# Fitting a nanobody to a bacterial ester cyclase

Let's begin with the surface our nanobody covers. It belongs to a bacterial ester cyclase, and it consists of a helical stretch near the end of the chain, the tail that follows, and two loops rich in glycine and proline.

Here is the target: MSTEENKALARRFRETMDEGHGAGMEEFVAPQVVMNFPGVPPLSRDQVKELVVAFYSAFPDLRQIFNDQIAEGEKVVSRVSFCGTHKGDFQGVPPTGKKVEFEAVLIDRFEDGKIVEHWSSLDMFGLMQQLGAIPAAE

And here is the starting nanobody: QVQLQESGGGLVQPGGSLRLSCAASGSISSIKNVGWYRQAPGKQREPVAISLSEDGTLYAEPVKGRFTISRDNAQNKVYLQMNSLKPEDTAVYYCWLRLADDDGPSWGQGTQVTVSS

Computed backbone of the complex, before any changes:
Amino acid sequence: MSTEENKALARRFRETMDEGHGAGMEEFVAPQVVMNFPGVPPLSRDQVKELVVAFYSAFPDLRQIFNDQIAEGEKVVSRVSFCGTHKGDFQGVPPTGKKVEFEAVLIDRFEDGKIVEHWSSLDMFGLMQQLGAIPAAE
Amino acid sequence: QVQLQESGGGLVQPGGSLRLSCAASGSISSIKNVGWYRQAPGKQREPVAISLSEDGTLYAEPVKGRFTISRDNAQNKVYLQMNSLKPEDTAVYYCWLRLADDDGPSWGQGTQVTVSS
């Protein structure tokens, strides 16, 4: 598939997650995908789906805004902003009602129109600082 | 008013371990969040490990898998177990907490951790 087709798939995947709160991941992500996040062992598709669903439960209006996309070969890099309102329990923090915006860099490797490998880094400390759960950096 | 006192810092060789303790005293109502920040020379104070009011914990990327935060609510203490220490972990380590009704965090005075051959 072309780099432009892969970029479109990456965008459609993120939009589908926003619309369905995690439903429909199987349309975009291969069942034997390797999902990599900083500091943890690789996660399976089902494990990541649970985390995604938990995110939308805590931030029901969460939306992903694409700031940049670059593709080469089988890989797409997306720089996105997540925007939402904290309305459910999140990692032990009761709902605060605060609006948040935090960035992520996402890398997807495609084979046959599906994500087979994924890397991402999310600004979790920045998110928790916006929620007032931890101090701002000084 | 809450007073925080860190202990357990010191000099350790690379690969070694230290356990930091933070004791909270004074007018302690309900502790919401606790954690550890550190400040290396010439750098900003940065988060290391955070224990949220429930089972949630957050670790800074350089310390994941090496450091473990824990808390003893009965004794108003929080701990940081630091394993596999590296020279880049050298810093003053500050304990902090936020009470349910406070506008901001309370900080300890810090304890020096030095990782050197």

We number each chain sequentially, without an antibody numbering scheme. On the target, the helix supplies M124, F125, M128 and Q129, and the tail runs from G132 to P135. One loop carries P38 to V40, the other D89 and Q91 to P94.

The structures and binding effects we discuss are all inferred by computation, not observed. Every mutation is in the nanobody, and each variant is compared with the parent sequence, the best design up to that point.

## 1. S53T+G56A+L58V+Y59R

We first change four residues in CDR2, the second binding loop. The starting design has no reliable placement on the target, so we cannot say what they touch. The combination is expected to hurt. The variant has no reliable placement either, leaving no contacts to explain the result, and we keep the starting sequence.

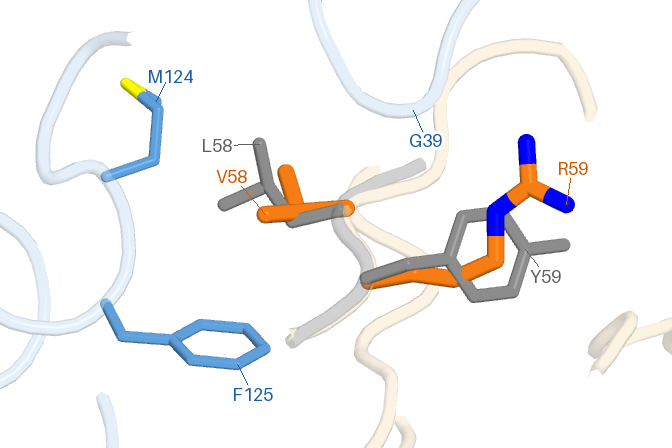
L58V and Y59R appear near target G39, M124 and F125, with the old binder laid onto the new pose, old side chains gray, new ones orange and target residues blue. Dashes in these pictures mark polar contacts in a single prediction; the text goes by what most predictions agree on, which may be fewer bonds.

## 2. K32F

In CDR1, a lysine with no known partner becomes an aromatic phenylalanine. The prediction is essentially level with the parent sequence. The binding position remains uncertain, so this ring alone is apparently not enough to anchor the nanobody, and the mutation is set aside.

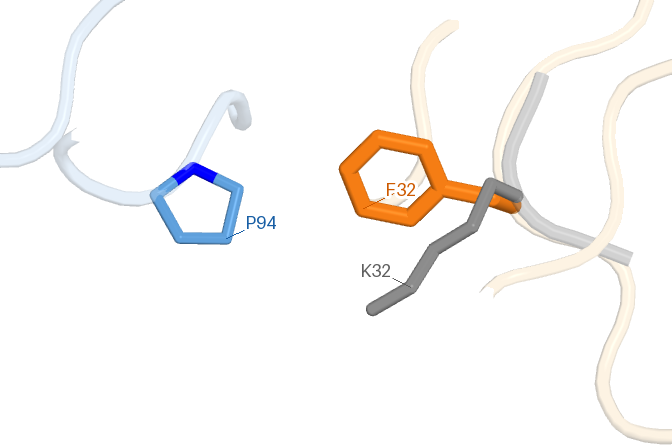
K32F is shown with target P94.

## 3. I50Y+E54W

Now two large aromatics enter CDR2, replacing residues whose contacts we cannot yet assign. This variant comes out behind in the prediction. It too lacks a dependable pose, so the structure offers no reason, and the parent sequence stands.

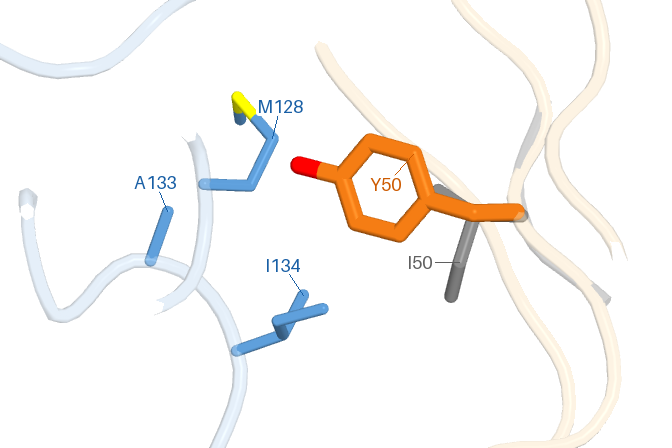
I50Y is drawn by target M128, A133 and I134, with the old binder laid onto the new pose.

## 4. N33S+P105A

Here we shorten an asparagine in CDR1 and remove a proline from CDR3, neither with an established contact. The predicted effect is positive, and a credible pose emerges. S33 grazes target A133, while A105 brushes target P135. These light contacts hardly explain the gain, though small side chains may let both loops approach the target's tail. We cannot divide the credit, and both mutations enter the parent sequence.

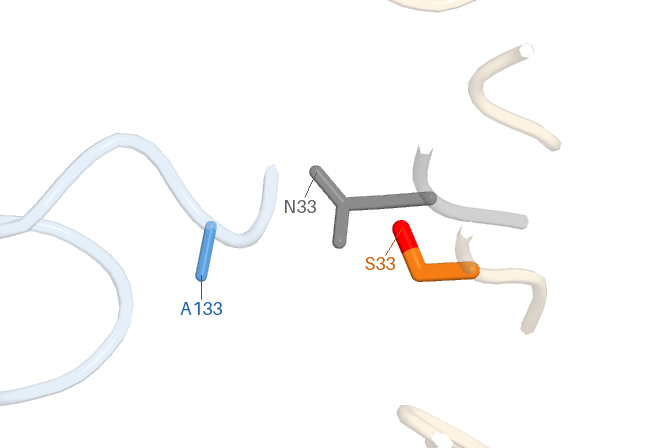
N33S is shown beside target A133.

## 5. S33Q

We return to S33, which only just reaches target A133, and lengthen it to glutamine. The mutation is predicted to be harmless, but no improvement. Q33 skims target V93 and A133, and the nanobody's L52 gains a contact with target Q91. There seems to be room for a longer polar side chain in this pose, with little reward. We keep serine.

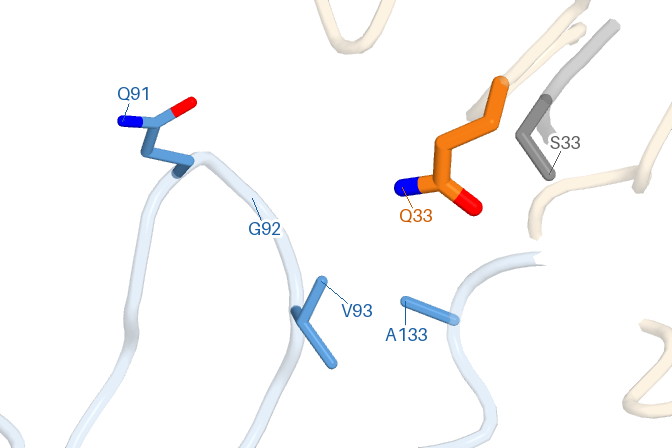
S33Q sits among target Q91, G92, V93 and A133.

## 6. I50L+L52G+Y59N+W96I

Look at what these four residues do. I50 rests against target F125 and I134, L52 against M128, and Y59 lightly against F125, while W96 in CDR3 covers target I134 and P135. The variant is expected to be a much weaker binder, and its placement becomes unreliable. Glycine removes a side chain altogether and isoleucine cannot match tryptophan's broad face, so lost hydrophobic contact is the likely cause. We cannot single out one mutation, and we take none forward.

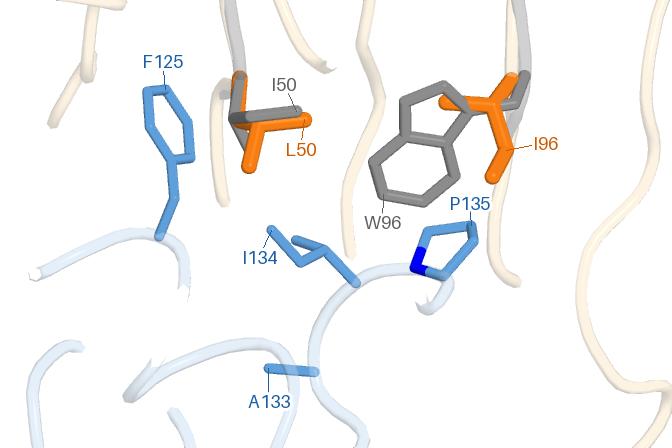
I50L and W96I are shown with target F125, A133, I134 and P135, the variant laid onto the earlier design's pose.

## 7. K32F+S53P

Phenylalanine returns to position 32, this time with a proline in CDR2. Neither K32 nor S53 has a consistent partner on the target. The pair is expected to help, and it joins the parent sequence.

F32 now lies against target V93, P94 and A133, a nonpolar patch well suited to a ring. P53 meets target G92, whose lack of a side chain allows a close approach. Why does K32F accompany a gain here, when it did nothing in variant 2? It may need an established pose, or the proline may be responsible; these variants cannot tell us which.

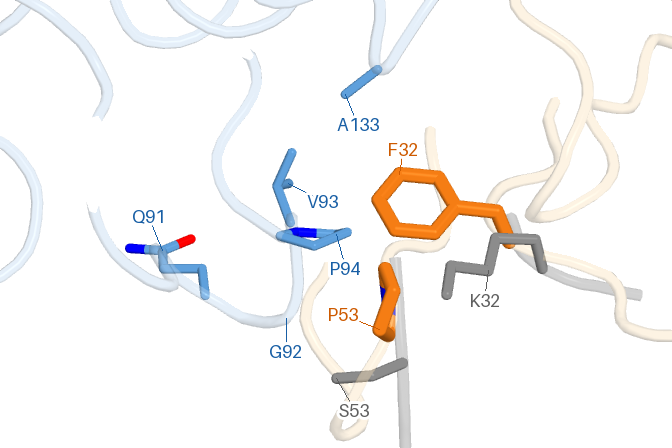
K32F and S53P are drawn with target Q91, G92, V93, P94 and A133.

## 8. S33Y+L52I+L58M+R98L

In the updated parent sequence, S33 and R98 hydrogen-bond to the target's backbone at A133 and G132, respectively. L52 contacts target M128, and L58 contacts target M124 and F125. The variant falls far behind in the prediction, with no trustworthy pose. Leucine's side chain cannot replace arginine's hydrogen bond, and tyrosine may be too bulky for the serine's place. Either could contribute, but all four changes are confounded, and all are dropped.

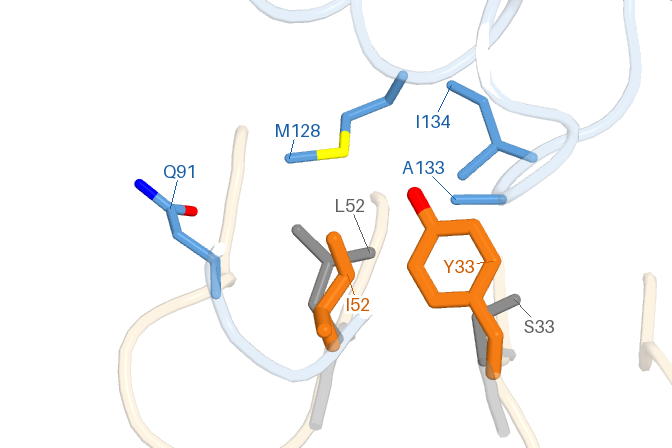
S33Y and L52I appear with target Q91, M128, A133 and I134, the variant laid onto the earlier design's pose.

## 9. P53Y+L58K+Y59R+D103E

P53 sits against target G92, L58 lies on target M124 and F125, and Y59 grazes that same phenylalanine. D103 has no regular contact. Together the mutations are predicted to be very harmful, and we lose any clear placement. Plausibly, two positive charges suit the greasy helix poorly, and tyrosine may crowd the target's loop. The parent sequence stays.

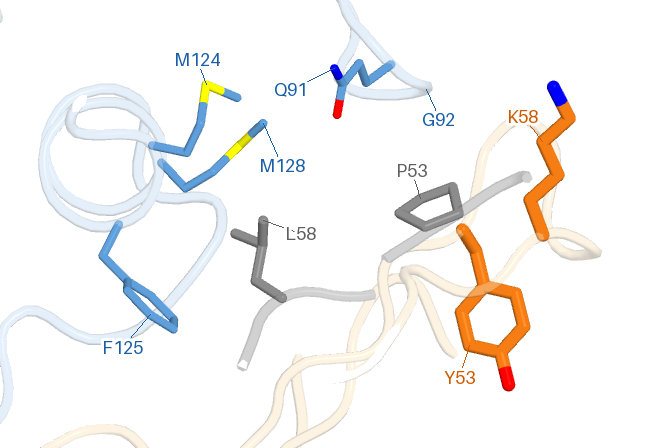
L58K and P53Y are shown with target Q91, G92, M124, F125 and M128, the variant laid onto the earlier design's pose.

## 10. F32G+S33N+E54R+L58R

This set alters F32 on the target's V93, P94 and A133 patch, and S33 with its bond to A133. It also changes E54, just touching target G92, and L58 on the helix. The predicted effect is strongly negative, and the pose is no longer dependable. Deleting the ring and putting a charge against target M124 and F125 probably costs two nonpolar contact areas at once. We discard the set.

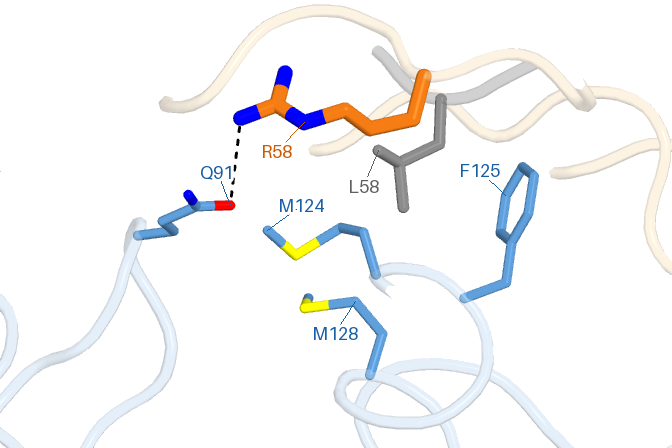
L58R is drawn near target Q91, M124, F125 and M128.

## 11. F32Y+R98Q

We add a hydroxyl to F32, which covers target V93, P94 and A133, and shorten R98, which bonds to the backbone of target G132. The pair is expected to hurt badly, leaving no convincing pose. The hydroxyl may be unwelcome on a nonpolar patch, or glutamine may fall short of the backbone. As in variant 8, replacing R98 accompanies a large loss, though never on its own. We retain both original residues.

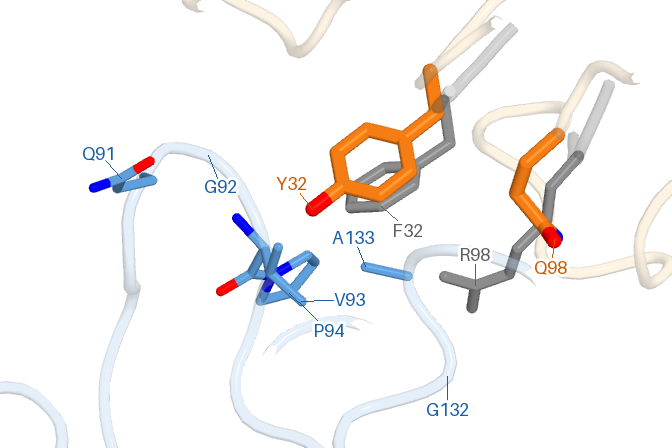
F32Y and R98Q appear with target Q91, G92, V93, P94, G132 and A133.

## 12. P53E+D103T

P53 contacts target G92, whereas D103 has no lasting partner. The variant is expected to be a weaker binder, and its position becomes uncertain. Glutamate gives up proline's compact, rigid ring and adds charge near a target loop that already carries D89. That is a possible reason, although D103T could matter too. Neither is kept.

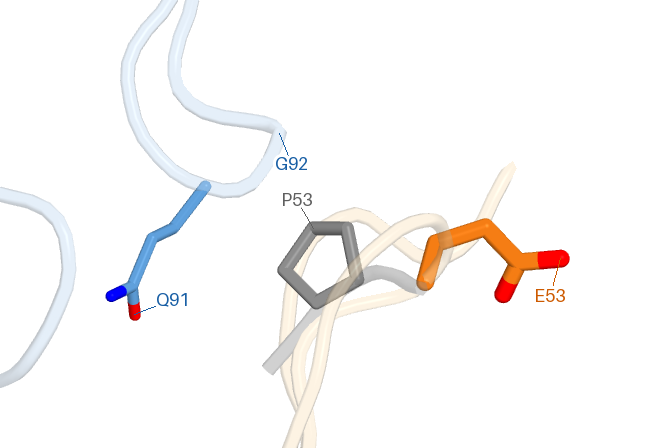
P53E is shown beside target Q91 and G92.

## 13. S33R

Now we change only S33, the residue hydrogen-bonded to the backbone of target A133. Arginine comes out behind in the prediction.

R33 bonds to the backbone of target Q91 instead, and the nanobody's R45 gains a backbone-to-backbone bond with target E138. Meanwhile F32 loses target P94, and L52 loses target M128. The long, charged side chain seems to shift the interface, and the new hydrogen bonds apparently do not repay what is lost. Serine remains.

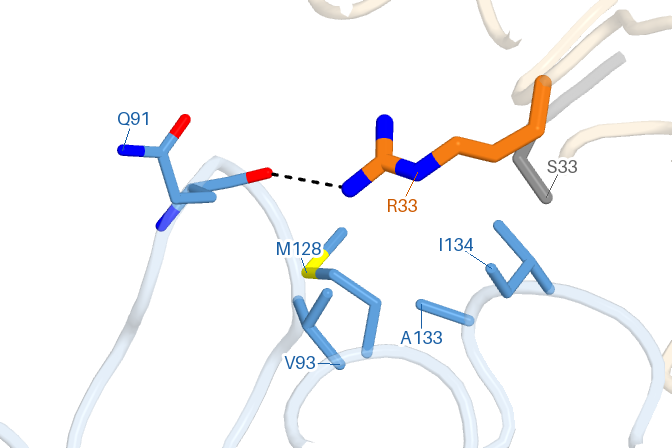
S33R is drawn with target Q91, V93, M128, A133 and I134.

## 14. F32L+P53L

Leucine replaces both F32, against target V93, P94 and A133, and P53, against target G92. The predicted effect is sharply negative, with no secure placement. Both positions remain nonpolar, which suggests that shape matters: leucine offers neither a flat aromatic face nor proline's backbone constraint. We stay with the parent sequence.

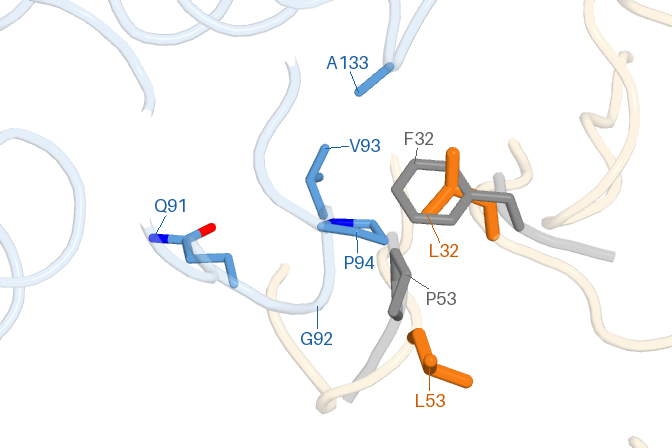
F32L and P53L are shown with target Q91, G92, V93, P94 and A133.

## 15. G56N

G56 in CDR2 makes no consistent contact, and we give it an asparagine side chain. This is predicted to be helpful. N56 nestles against target Q91 and hydrogen-bonds to its backbone. Because the mutation stands alone, we can credit it directly, and the likely reason is that a short amide reaches a polar group that glycine leaves unused. The parent sequence now includes N56.

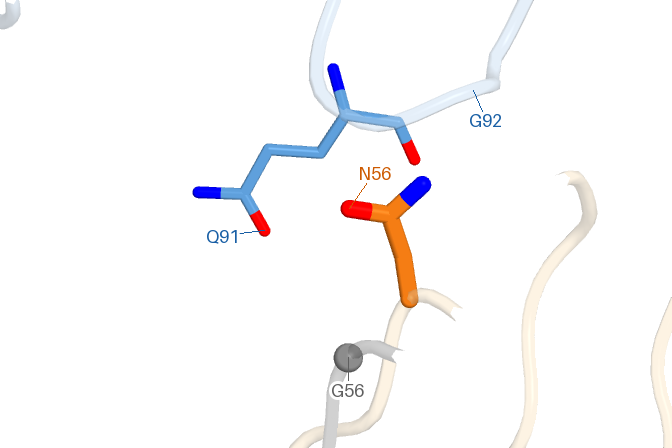
G56N appears next to target Q91 and G92.

## 16. V34A+L58M+A100D+G104D

Of these four residues, only L58 steadily touches the target, now at M124, F125 and M128. The variant comes out ahead in the prediction, and we carry all four mutations forward.

M58 covers the same three helix residues, and the other changed positions still make no steady contact. Elsewhere, the nanobody's framework residue Y37 gains a hydrogen bond to target Q129. Flexible methionine may fit the helix better, or the other mutations may adjust the loops; the contacts do not decide it. We do learn that L58M, also present in variant 8, can be accommodated.

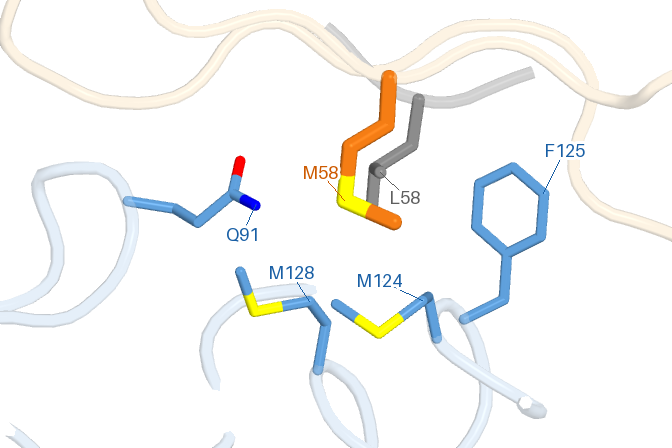
L58M is shown with target Q91, M124, F125 and M128.

## 17. I50P+L52G+Y59D+A105L

I50 lies against target F125 and I134, L52 against M128, and Y59 faintly against F125. A105 rests on target P135. Changing them together is expected to hurt greatly, and the pose dissolves into uncertainty. As in variant 6, stripping hydrophobic contact from the helix is a likely cause. Proline may also distort the nanobody's strand, and leucine may crowd the target's tail. None is adopted.

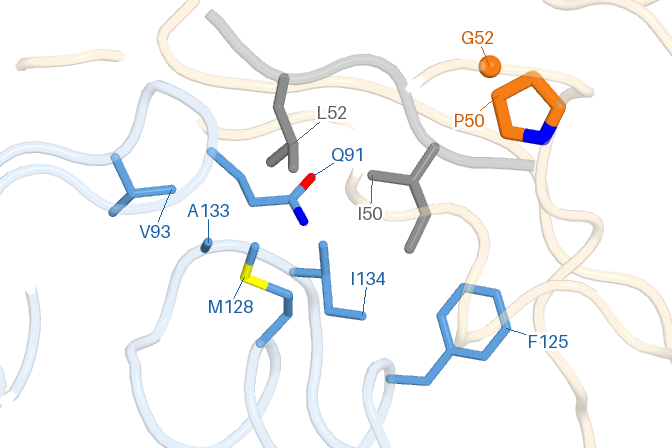
L52G and I50P appear with target Q91, V93, F125, M128, A133 and I134, the variant laid onto the earlier design's pose.

## 18. F32K+S33N+E54G+N56G

Three of these mutations restore starting residues. They replace F32 on its nonpolar patch, S33 bonded to target A133, and N56 bonded to target Q91. The other removes E54, which sits near the like charge of target D89. The variant is expected to be a far weaker binder, and we leave it behind.

K32, G54 and G56 make no steady contacts, although N33 preserves the bond to target A133. The nanobody's Y37 loses its bond to target Q129 and its A60 leaves target F125, while its Q44 gains a contact with target E138. Any relief of charge repulsion seems outweighed by these losses.

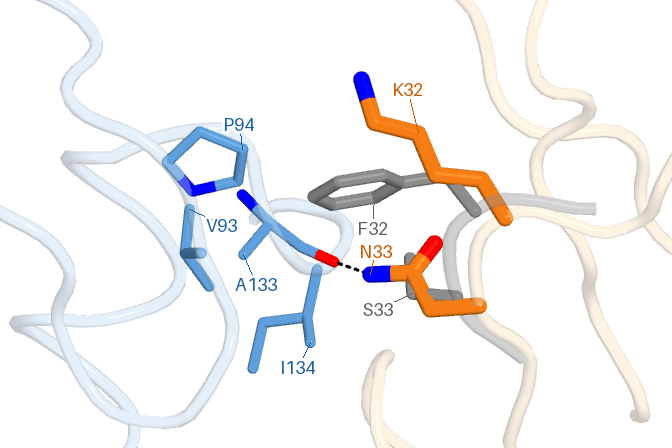
F32K and S33N are drawn with target V93, P94, A133 and I134.

## What this target wants

The best design overall is variant 16: QVQLQESGGGLVQPGGSLRLSCAASGSISSIFSAGWYRQAPGKQREPVAISLPEDNTMYAEPVKGRFTISRDNAQNKVYLQMNSLKPEDTAVYYCWLRLDDDDDASWGQGTQVTVSS

It carries K32F+N33S+V34A+S53P+G56N+L58M+A100D+G104D+P105A. It comes out far ahead of the start in the prediction, with moderate confidence in the modelled interface.

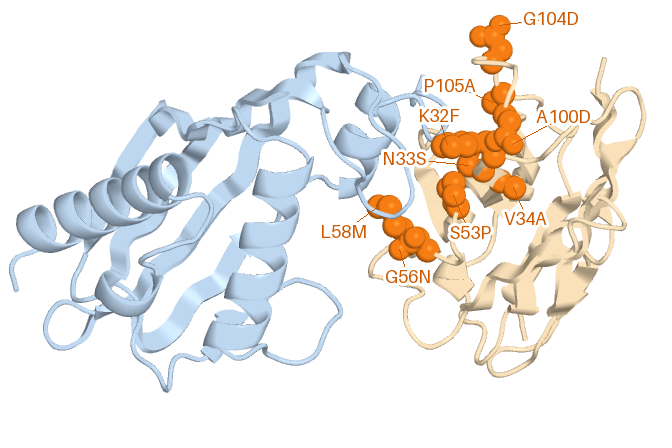
The whole final complex is shown with the target pale blue, the binder pale orange and side chains that differ from the start as orange spheres.

The predictions favor a hydrophobic center. The nanobody's I50, L52 and M58, helped by framework residues P47 and A60, cover target M124, F125, M128 and I134. Its W96, W107, Y37 and small A105 gather around target P135. Beside this center, the favored choices are phenylalanine at 32 for target V93, P94 and A133, and proline at 53 for target G92.

They also favor polar side chains that reach the target's backbone: S33 to A133, N56 to Q91 and R98 to G132. In the framework, Y37 bonds to target Q129 and the P135 backbone, while E61 and K64 meet the target's P38 loop.

What the predictions disfavor is arginine at 33, and combinations that strip down the hydrophobic center, put charge at 58, or replace F32, P53 or R98. Most of that evidence comes from grouped mutations, so individual blame remains uncertain. The cleanest predicted gain comes from G56N, a short polar side chain that adds a backbone hydrogen bond.